Design review of a nanobody against a Fibrobacter DUF4325 protein

The starting design is a 118-residue nanobody that sits with all three CDR loops against a DUF4325 domain-containing protein from Fibrobacter sp. UWOV1. The structures and the effects on binding described here are all computed predictions, not laboratory measurements.

Target sequence: MVTIMSEEILNVKKLVGGESAFAPDYAEQIYSKAEDSIRNKKKITIDFSEINVCPTAFLNIAIGRLFANFSLEQIKEFVILKIPENQTSKFNLVVSVAKEKFKGEH

Starting nanobody: EVQLVESGGGLVQAGGSLRLSCAASGSIFNRIESRWYRQAPGKQRELVASITLDGIINYVDSVKGRFTISRDNAENTLYLQMNSLKPEDTAVYYCWDWVNIFDDDGYWGQGTQVTVSS

A model of the two together, with the target as the first chain:
Amino acid sequence: MVTIMSEEILNVKKLVGGESAFAPDYAEQIYSKAEDSIRNKKKITIDFSEINVCPTAFLNIAIGRLFANFSLEQIKEFVILKIPENQTSKFNLVVSVAKEKFKGEH
Amino acid sequence: EVQLVESGGGLVQAGGSLRLSCAASGSIFNRIESRWYRQAPGKQRELVASITLDGIINYVDSVKGRFTISRDNAENTLYLQMNSLKPEDTAVYYCWDWVNIFDDDGYWGQGTQVTVSS
């Protein structure tokens, strides 16, 4: 296991310029940063804690799609989500569905 | 790395009270769900109480009205207030924290012994 000296924090509020994360282009950017971090064996924190509006479609593009390209072990080692306090169920559902879709097919 | 350390256990007479604490050290990203479990000698570990990040609380029937789960996010500490203790509450009590949404195995504390004498 490679320990990364510097941690990258992707603040979603800063990225989207507000508290609503719905535009697909931003979801693609989040996905790309997470993908790069996994491939380069660098830790990234994706901070949704200040986001009030975040549809499941956005989360599927940004986060759920990681399960199509990476193993659970790779994702949990390098990607950390900070979740908005009152949206835990939504984030958990997106992650759970993606885990089952790409891993539980057997 | 997250480490969980329970404290507050001990010997108490039936009808008494104890307050268990579970202090978390290391980087806490979220406490998606926190739980107290207990394991009596020769028994399987059982869920006692749980609290989610959005504040949903559940208890096993045998402790409802007697035990209260709570947390203090500023102190990164989970609590279990145990009132009206009975000998059947005797067990090792463990805290469990789910802090990585991608890994729901969570982190376990070492356990703290609670012994309720009649």
């Amino acid at each position: 296991m490679v320990t990364i000296m510097s941690e990258e924090i992707l603040n979603v509020k800063k990225l989207v310029g507000g508290e609503s994360a719905f535009a697909p282009d931003y979801a693609e950017q989040i996905y790309s940063k997470a993908e790069d971090s996994i491939r380069n064996k660098k830790k990234i924190t994706i901070d949704f804690s200040e986001i009030n509006v975040c549809p499941t479609a956005f989360l599927n593009i940004a986060i759920g799609r990681l399960f199509a390209n990476f193993s659970l072990e790779q994702i949990k080692e390098f990607v950390i989500l900070k979740i908005p306090e009152n949206q835990t169920s939504k984030f958990n559902l997106v992650v759970s569905v993606a885990k089952e879709k790409f891993k539980g097919e057997h | 790395e997250v480490q969980l350390v329970e404290s507050g256990g001990g010997l108490v007479q039936a009808g008494g009270s104890l307050r268990l604490s579970c202090a978390a050290s290391g980087s806490i990203f979220n406490r998606i769900e926190s739980r107290w479990y207990r394991q009596a000698p020769g028994k399987q570990r059982e869920l006692v109480a749980s609290i989610t990040l959005d504040g949903i609380i559940n208890y096993v029937d045998s402790v409802k009205g007697r035990f209260t789960i709570s947390r203090d996010n500023a102190e990164n500490t989970l609590y279990l207030q145990m009132n009206s203790l009975k000998p059947e509450d005797t067990a090792v009590y463990y805290c469990w924290d789910w802090v990585n949404i991608f890994d729901d195995d969570g982190y376990w504390g070492q356990g703290t012994q609670v012994t309720v004498s009649s």

Numbering is sequential along each chain, without an antibody scheme. In CDR3, Phe102 lies among target Ile63, Phe67, Ile75, Lys76, Val79, Leu81 and Val95, while Ile101 meets target Leu81, Ile83, Phe91, Asn92 and Val95. Binder Trp98 rests against target Asn92, and binder Asp103 forms a salt bridge with target Lys76. In CDR1, Phe29 touches target Ile80, and Asn30 lies against target Lys82 and Ile83, hydrogen bonding to the latter's backbone. In CDR2, Leu53 contacts target Glu85 and Thr88. All mutations are in the binder, and each variant is built on and compared with the running best, initially this design.

1. Asn30Arg in CDR1 with Phe102Tyr in CDR3 is predicted to bind much worse. The variant cannot be placed reliably, so its contacts are unknown. Arginine puts a long cation where asparagine lay beside target Lys82, and tyrosine brings a hydroxyl to a largely nonpolar site. Either could be responsible, and neither is kept.

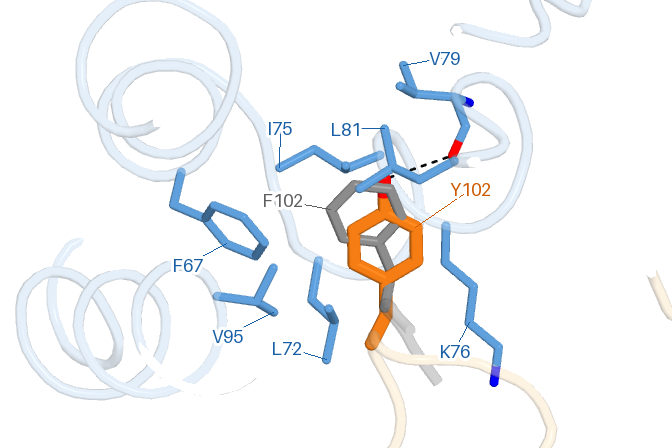
Phe102Tyr among target Phe67, Ile75, Leu81 and Val95, with the old side chain gray, the new one orange and target residues blue. Only one of the repeated predictions is pictured each time, with dashes for its possible hydrogen bonds; the description keeps to bonds found in a majority of the models.

2. Combining Leu53Tyr in CDR2 with Ile101Phe in CDR3 greatly reduces predicted binding. Both replace aliphatic side chains with larger rings, one beside target Glu85 and Thr88, the other against target Ile83 and Phe91. Crowding is plausible at either site, but there is no dependable model of the complex to confirm it.

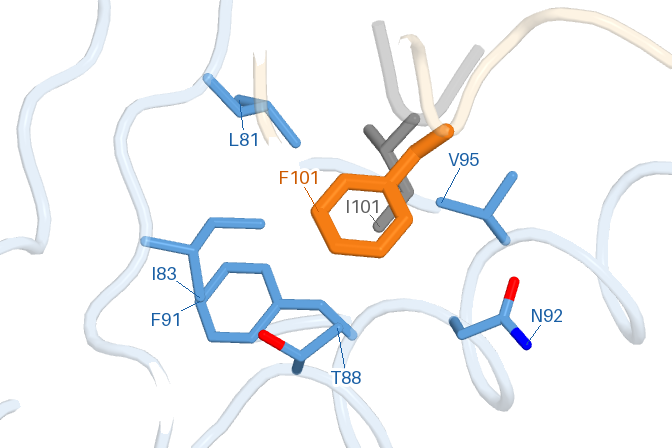
Ile101Phe with target Leu81, Ile83, Phe91 and Val95.

3. Asp54His in CDR2 and Asp104Gln in CDR3 together are expected to reduce affinity. Binder Asp54 only grazes target Glu85, Asn86, Thr88 and Ser89, and binder Asp104 just reaches target Lys99. Losing a negative charge near that lysine might matter, but such light contacts explain little, and the new placement is uncertain.

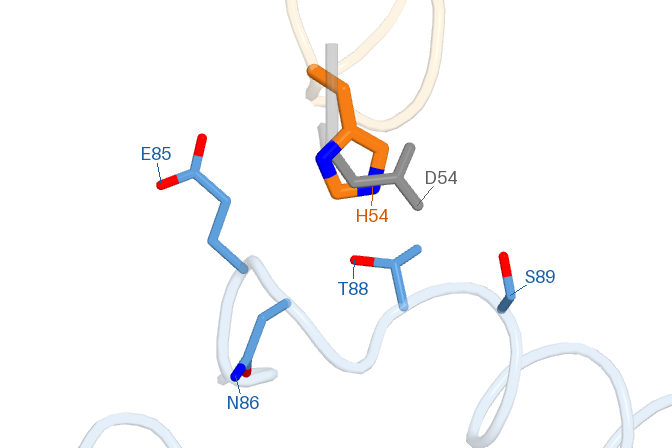
Asp54His beside target Glu85, Asn86, Thr88 and Ser89.

4. Leu53Ile with Ile101Val is predicted to bind worse. Valine offers one carbon fewer to the patch around target Leu81, Ile83 and Phe91, while isoleucine moves a branch closer to the binder backbone beside target Thr88. Either could spoil a close fit, though no reliable structure emerges to distinguish them.

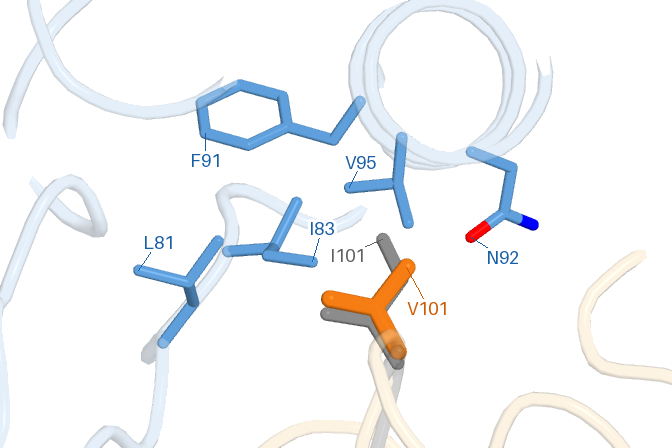
Ile101Val with target Leu81, Ile83, Phe91 and Val95.

5. Pairing Leu53Ile with Asp103Ser in CDR3 is predicted to be damaging. The new contacts are unresolved, but neutral serine cannot retain the salt bridge to target Lys76. Since Leu53Ile is also present, the cost of that bridge is not isolated. The starting design remains the running best.

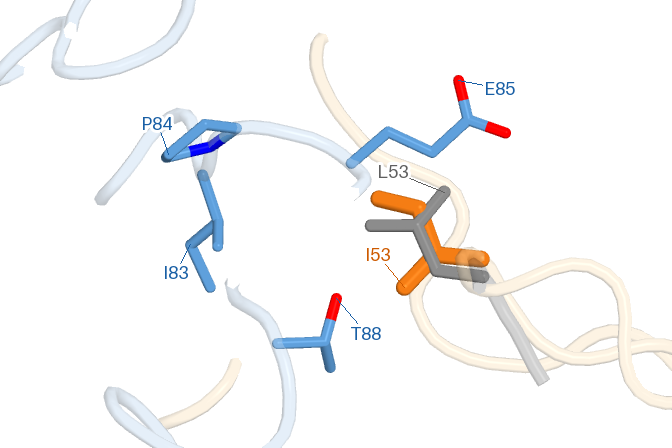
Leu53Ile near target Ile83, Pro84, Glu85 and Thr88.

6. With Phe29Ile in CDR1 and Asp54Glu in CDR2, predicted binding is improved. Binder Ile29 keeps the contact with target Ile80 and adds Lys82. Where aspartate made only glancing contact, Glu54 rests against target Thr88 and hydrogen bonds to the backbone of Thr88 and Ser89. Its extra methylene probably lets the carboxylate reach the start of a helix, where free backbone NH groups suit an anion. The credit cannot be divided, and both mutations are carried forward.

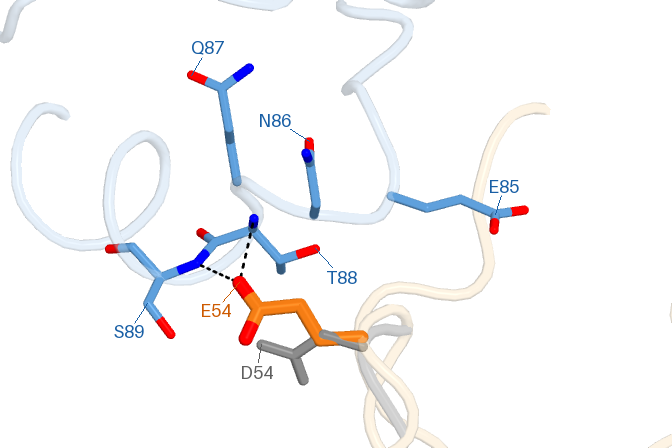
Asp54Glu alongside the target stretch from Glu85 to Ser89.

7. Phe102Tyr on its own is expected to reduce affinity. Phenylalanine occupies a pocket lined by target Phe67, Ile75, Val79, Leu81 and Val95, whose side chains offer a hydroxyl no hydrogen-bonding partner. The cost of burying that group is a likely cause, although the variant's position on the target is uncertain.

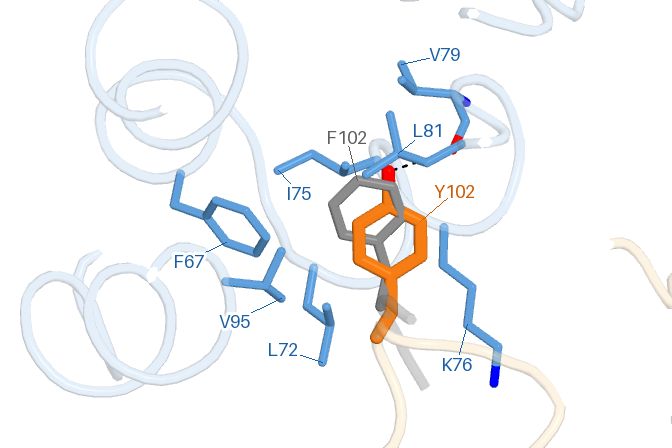
Phe102Tyr among target Phe67, Leu72, Ile75 and Val79.

8. Ile29Leu leaves predicted binding essentially unchanged. Leucine keeps the contact with target Lys82 and trades Ile80 for Thr45, suggesting that this surface accepts more than one nonpolar shape. The running best retains Ile29.

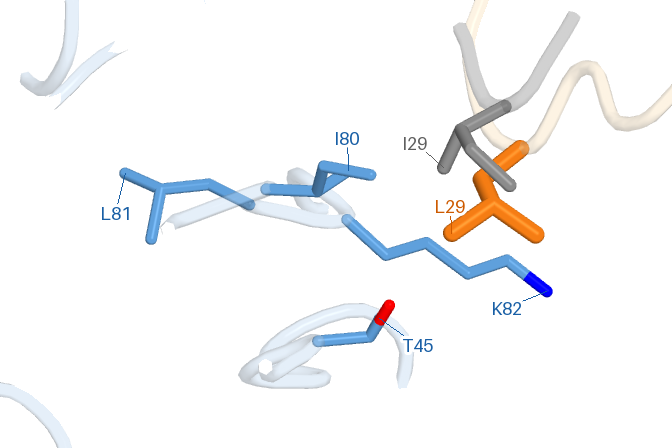
Ile29Leu with target Thr45, Ile80, Leu81 and Lys82.

9. Leu53Ala is predicted to be advantageous. Alanine still touches target Thr88 but gives up Glu85. Elsewhere, binder Asn30 gains a hydrogen bond to the backbone of target Leu81, while binder Ile32 eases away from target Ile83. Removing bulk from CDR2 may let the neighboring loop settle more favorably against the target strand. Ala53 joins the running best.

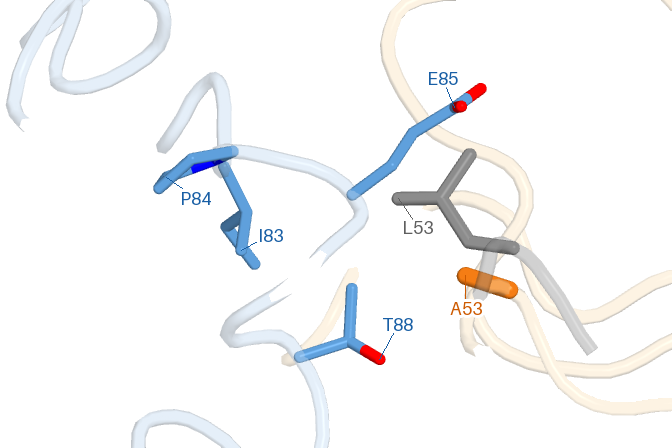
Leu53Ala near target Ile83, Pro84, Glu85 and Thr88.

10. Ile29Pro is predicted to be tolerated, with binding about the same. Proline contacts target Ile80 as isoleucine does. Its ring seems to supply enough nonpolar surface, with no evident penalty for restricting the CDR1 backbone. Ile29 stays in place.

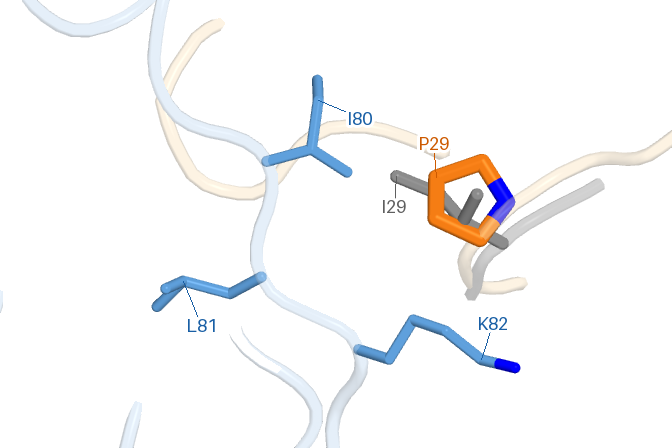
Ile29Pro beside target Ile80, Leu81 and Lys82.

11. Ala53Leu together with Asn100Asp in CDR3 is predicted to bind much worse. Leucine extends beyond target Thr88 to Ile83 and Glu85, and binder Ile32 regains its contact with Ile83, so added contact need not help. Binder residue 100 only brushes target Lys76 in either form. Reversing the mutation of variant 9 probably contributes, but the new charge may also carry a cost. Neither mutation is kept.

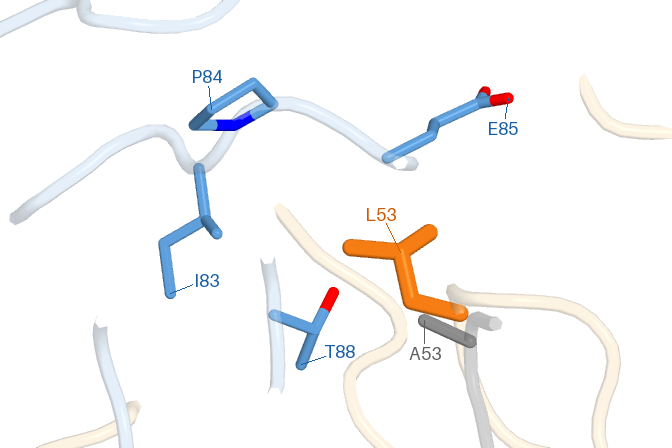
Ala53Leu with target Ile83, Pro84, Glu85 and Thr88.

12. Phe102Leu is expected to reduce affinity sharply. Leucine still meets target Phe67, Ile75, Val79, Leu81 and Val95 but no longer reaches Ile63 or Lys76, and binder Ile101 loses its contact with target Val95. Taken with the tyrosine result, this suggests that the pocket needs both the size of a phenyl ring and its nonpolar character.

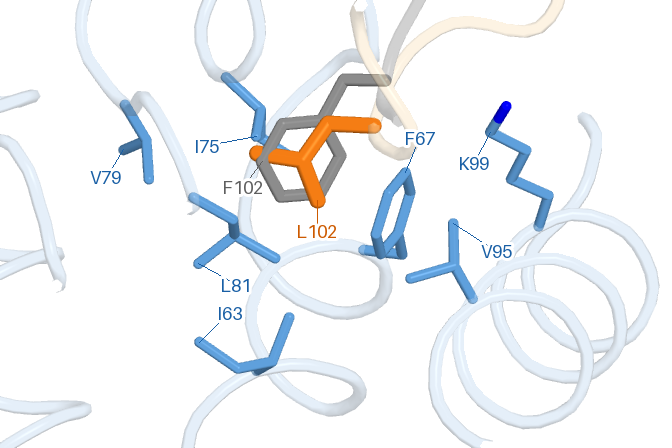
Phe102Leu among target Ile63, Phe67, Ile75, Leu81 and Val95.

13. Ile29Gln is predicted to be highly damaging. Glutamine still touches target Ile80, but the adjacent binder Asn30 loses its hydrogen bond to the backbone of target Ile83. As leucine and proline are tolerated here, a polar amide may sit poorly on this surface and disturb the way CDR1 follows the target.

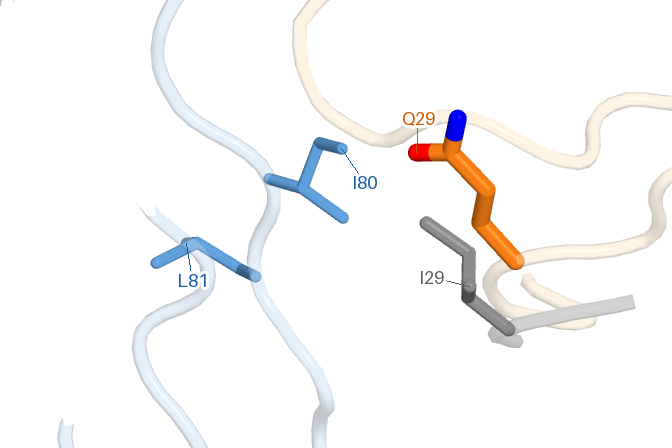
Ile29Gln next to target Ile80 and Leu81.

14. With Asn30Asp, predicted binding is reduced. Aspartate keeps the contact and backbone hydrogen bond with target Ile83 but loses the bond to the Leu81 backbone, and binder Asp103 loses its packing against target Lys76. Asparagine's amide can both donate and accept hydrogen bonds, whereas a carboxylate only accepts, which may explain why so similar a shape does not substitute.

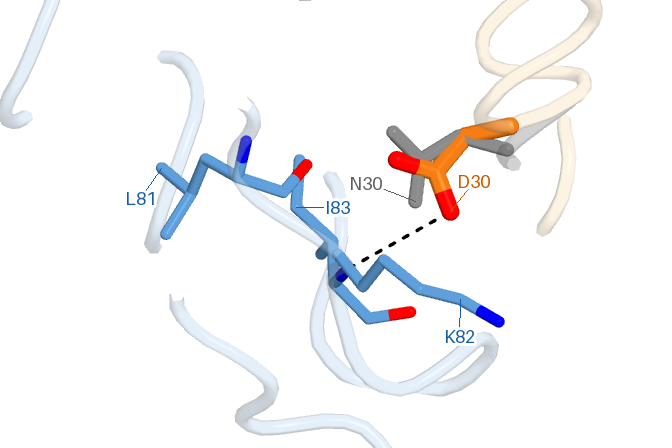
Asn30Asp alongside target Leu81, Lys82 and Ile83.

15. Glu54Tyr is predicted to bind worse. In the running best, glutamate touches target Asn86 and hydrogen bonds to the backbone of Thr88 and Ser89 and to the Ser89 side chain. Tyrosine lies against Thr88 and Ser89 but makes none of those bonds. Aromatic contact appears to be a poor exchange for a carboxylate at this helix end.

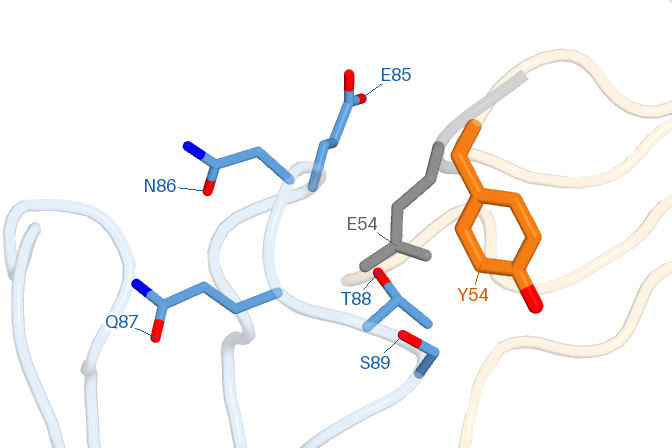
Glu54Tyr with target Asn86, Gln87, Thr88 and Ser89.

16. Asn100His is expected to enhance affinity. This CDR3 residue lies at the margin of the interface, where asparagine skims target Lys76 and histidine makes similarly faint contact with target Ile80. The contacts do not explain the gain. His100 is carried into the running best.

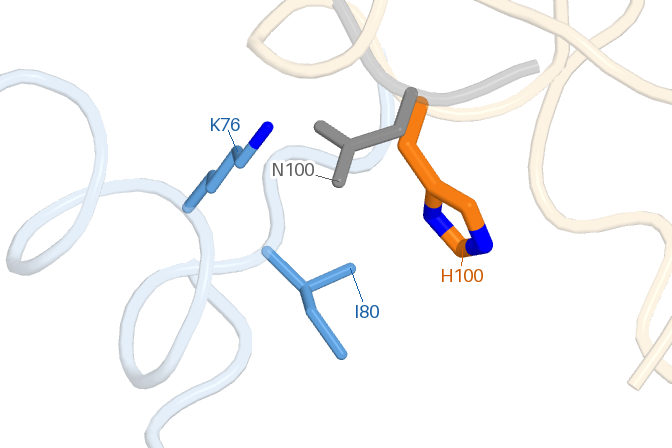
Asn100His near target Lys76 and Ile80.

17. Ile32Val in CDR1 with Glu54Asp reduces predicted binding. Isoleucine hardly reaches target Ile83, whereas valine meets Thr88 and Asn92. The shorter Asp54 keeps the contact with target Asn86 and the bond to the Ser89 side chain but loses the backbone bonds. Binder Asn73, His100 and Phe102 gain interactions with target Glu85, Lys76 and Leu72, respectively. However, binder Ile29 leaves target Ile80 and Lys82, and binder Asn30 loses its bond to the Ile83 backbone. The lost backbone bonds may outweigh the additions, though neither mutation is isolated. Both are dropped.

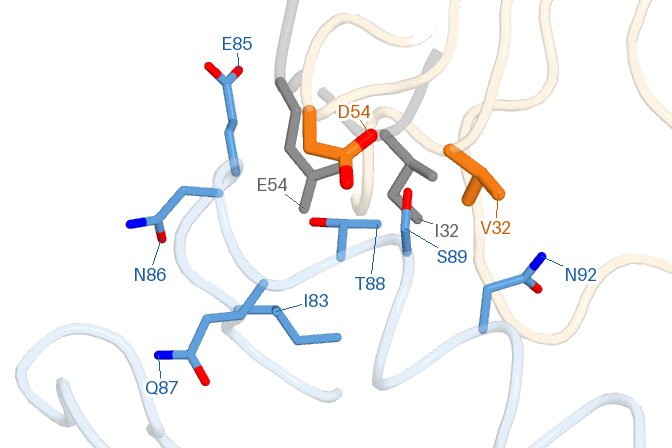
Glu54Asp and Ile32Val with target Ile83, Asn86, Thr88, Ser89 and Asn92.

18. Ala53Ile is predicted to bind far worse. Isoleucine keeps the contact with target Thr88 and adds Glu85, but the neighboring binder Glu54 loses its contact with target Asn86 and its bonds to the backbone of Thr88 and Ser89. The branched side chain probably holds CDR2 away from the helix end, so Ala53 is retained.

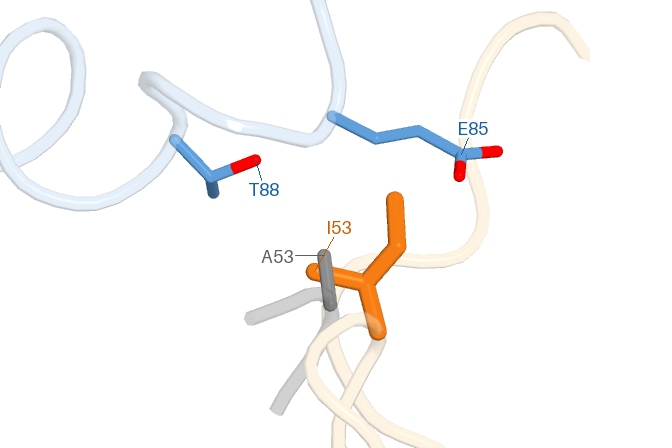
Ala53Ile beside target Glu85 and Thr88.

The best design overall is variant 16, which carries Phe29Ile, Leu53Ala, Asp54Glu and Asn100His. It is predicted to bind far better than the starting design, and its interface is modelled with confidence.

Final nanobody: EVQLVESGGGLVQAGGSLRLSCAASGSIINRIESRWYRQAPGKQRELVASITAEGIINYVDSVKGRFTISRDNAENTLYLQMNSLKPEDTAVYYCWDWVHIFDDDGYWGQGTQVTVSS

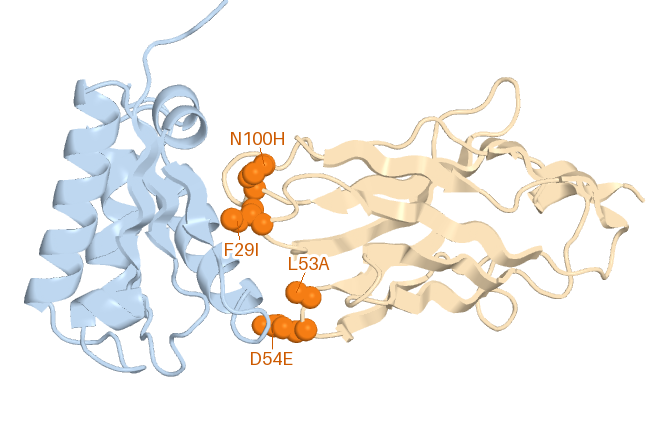
The whole final complex, with the target pale blue, the binder pale orange and side chains that differ from the start as orange spheres.

Against this target, the predictions favor a hydrophobic CDR3 anchor with hydrogen bonds to the target backbone from the other loops. The anchor is binder Phe102, in the pocket around target Phe67, Leu81 and Val95, where both tyrosine and leucine reduce predicted binding. Binder Ile101, Trp98 and Asp103 complete this region and are reasonable to keep, although Trp98 is never varied and the other two change only alongside another mutation. Histidine is favored over asparagine at binder position 100, for no evident structural reason.

In CDR1, the predictions favor a nonpolar residue at 29, with isoleucine, leucine and proline about equal, and asparagine at 30 to bond with the backbone of target Leu81 and Ile83. In CDR2, they favor a small alanine at 53 beside a glutamate at 54 that reaches the backbone of target Thr88 and Ser89. The binder substitutions to avoid are glutamine at 29, aspartate at 30, bulk at 53 and tyrosine at 54, along with changes that add side-chain contact at the expense of those backbone hydrogen bonds.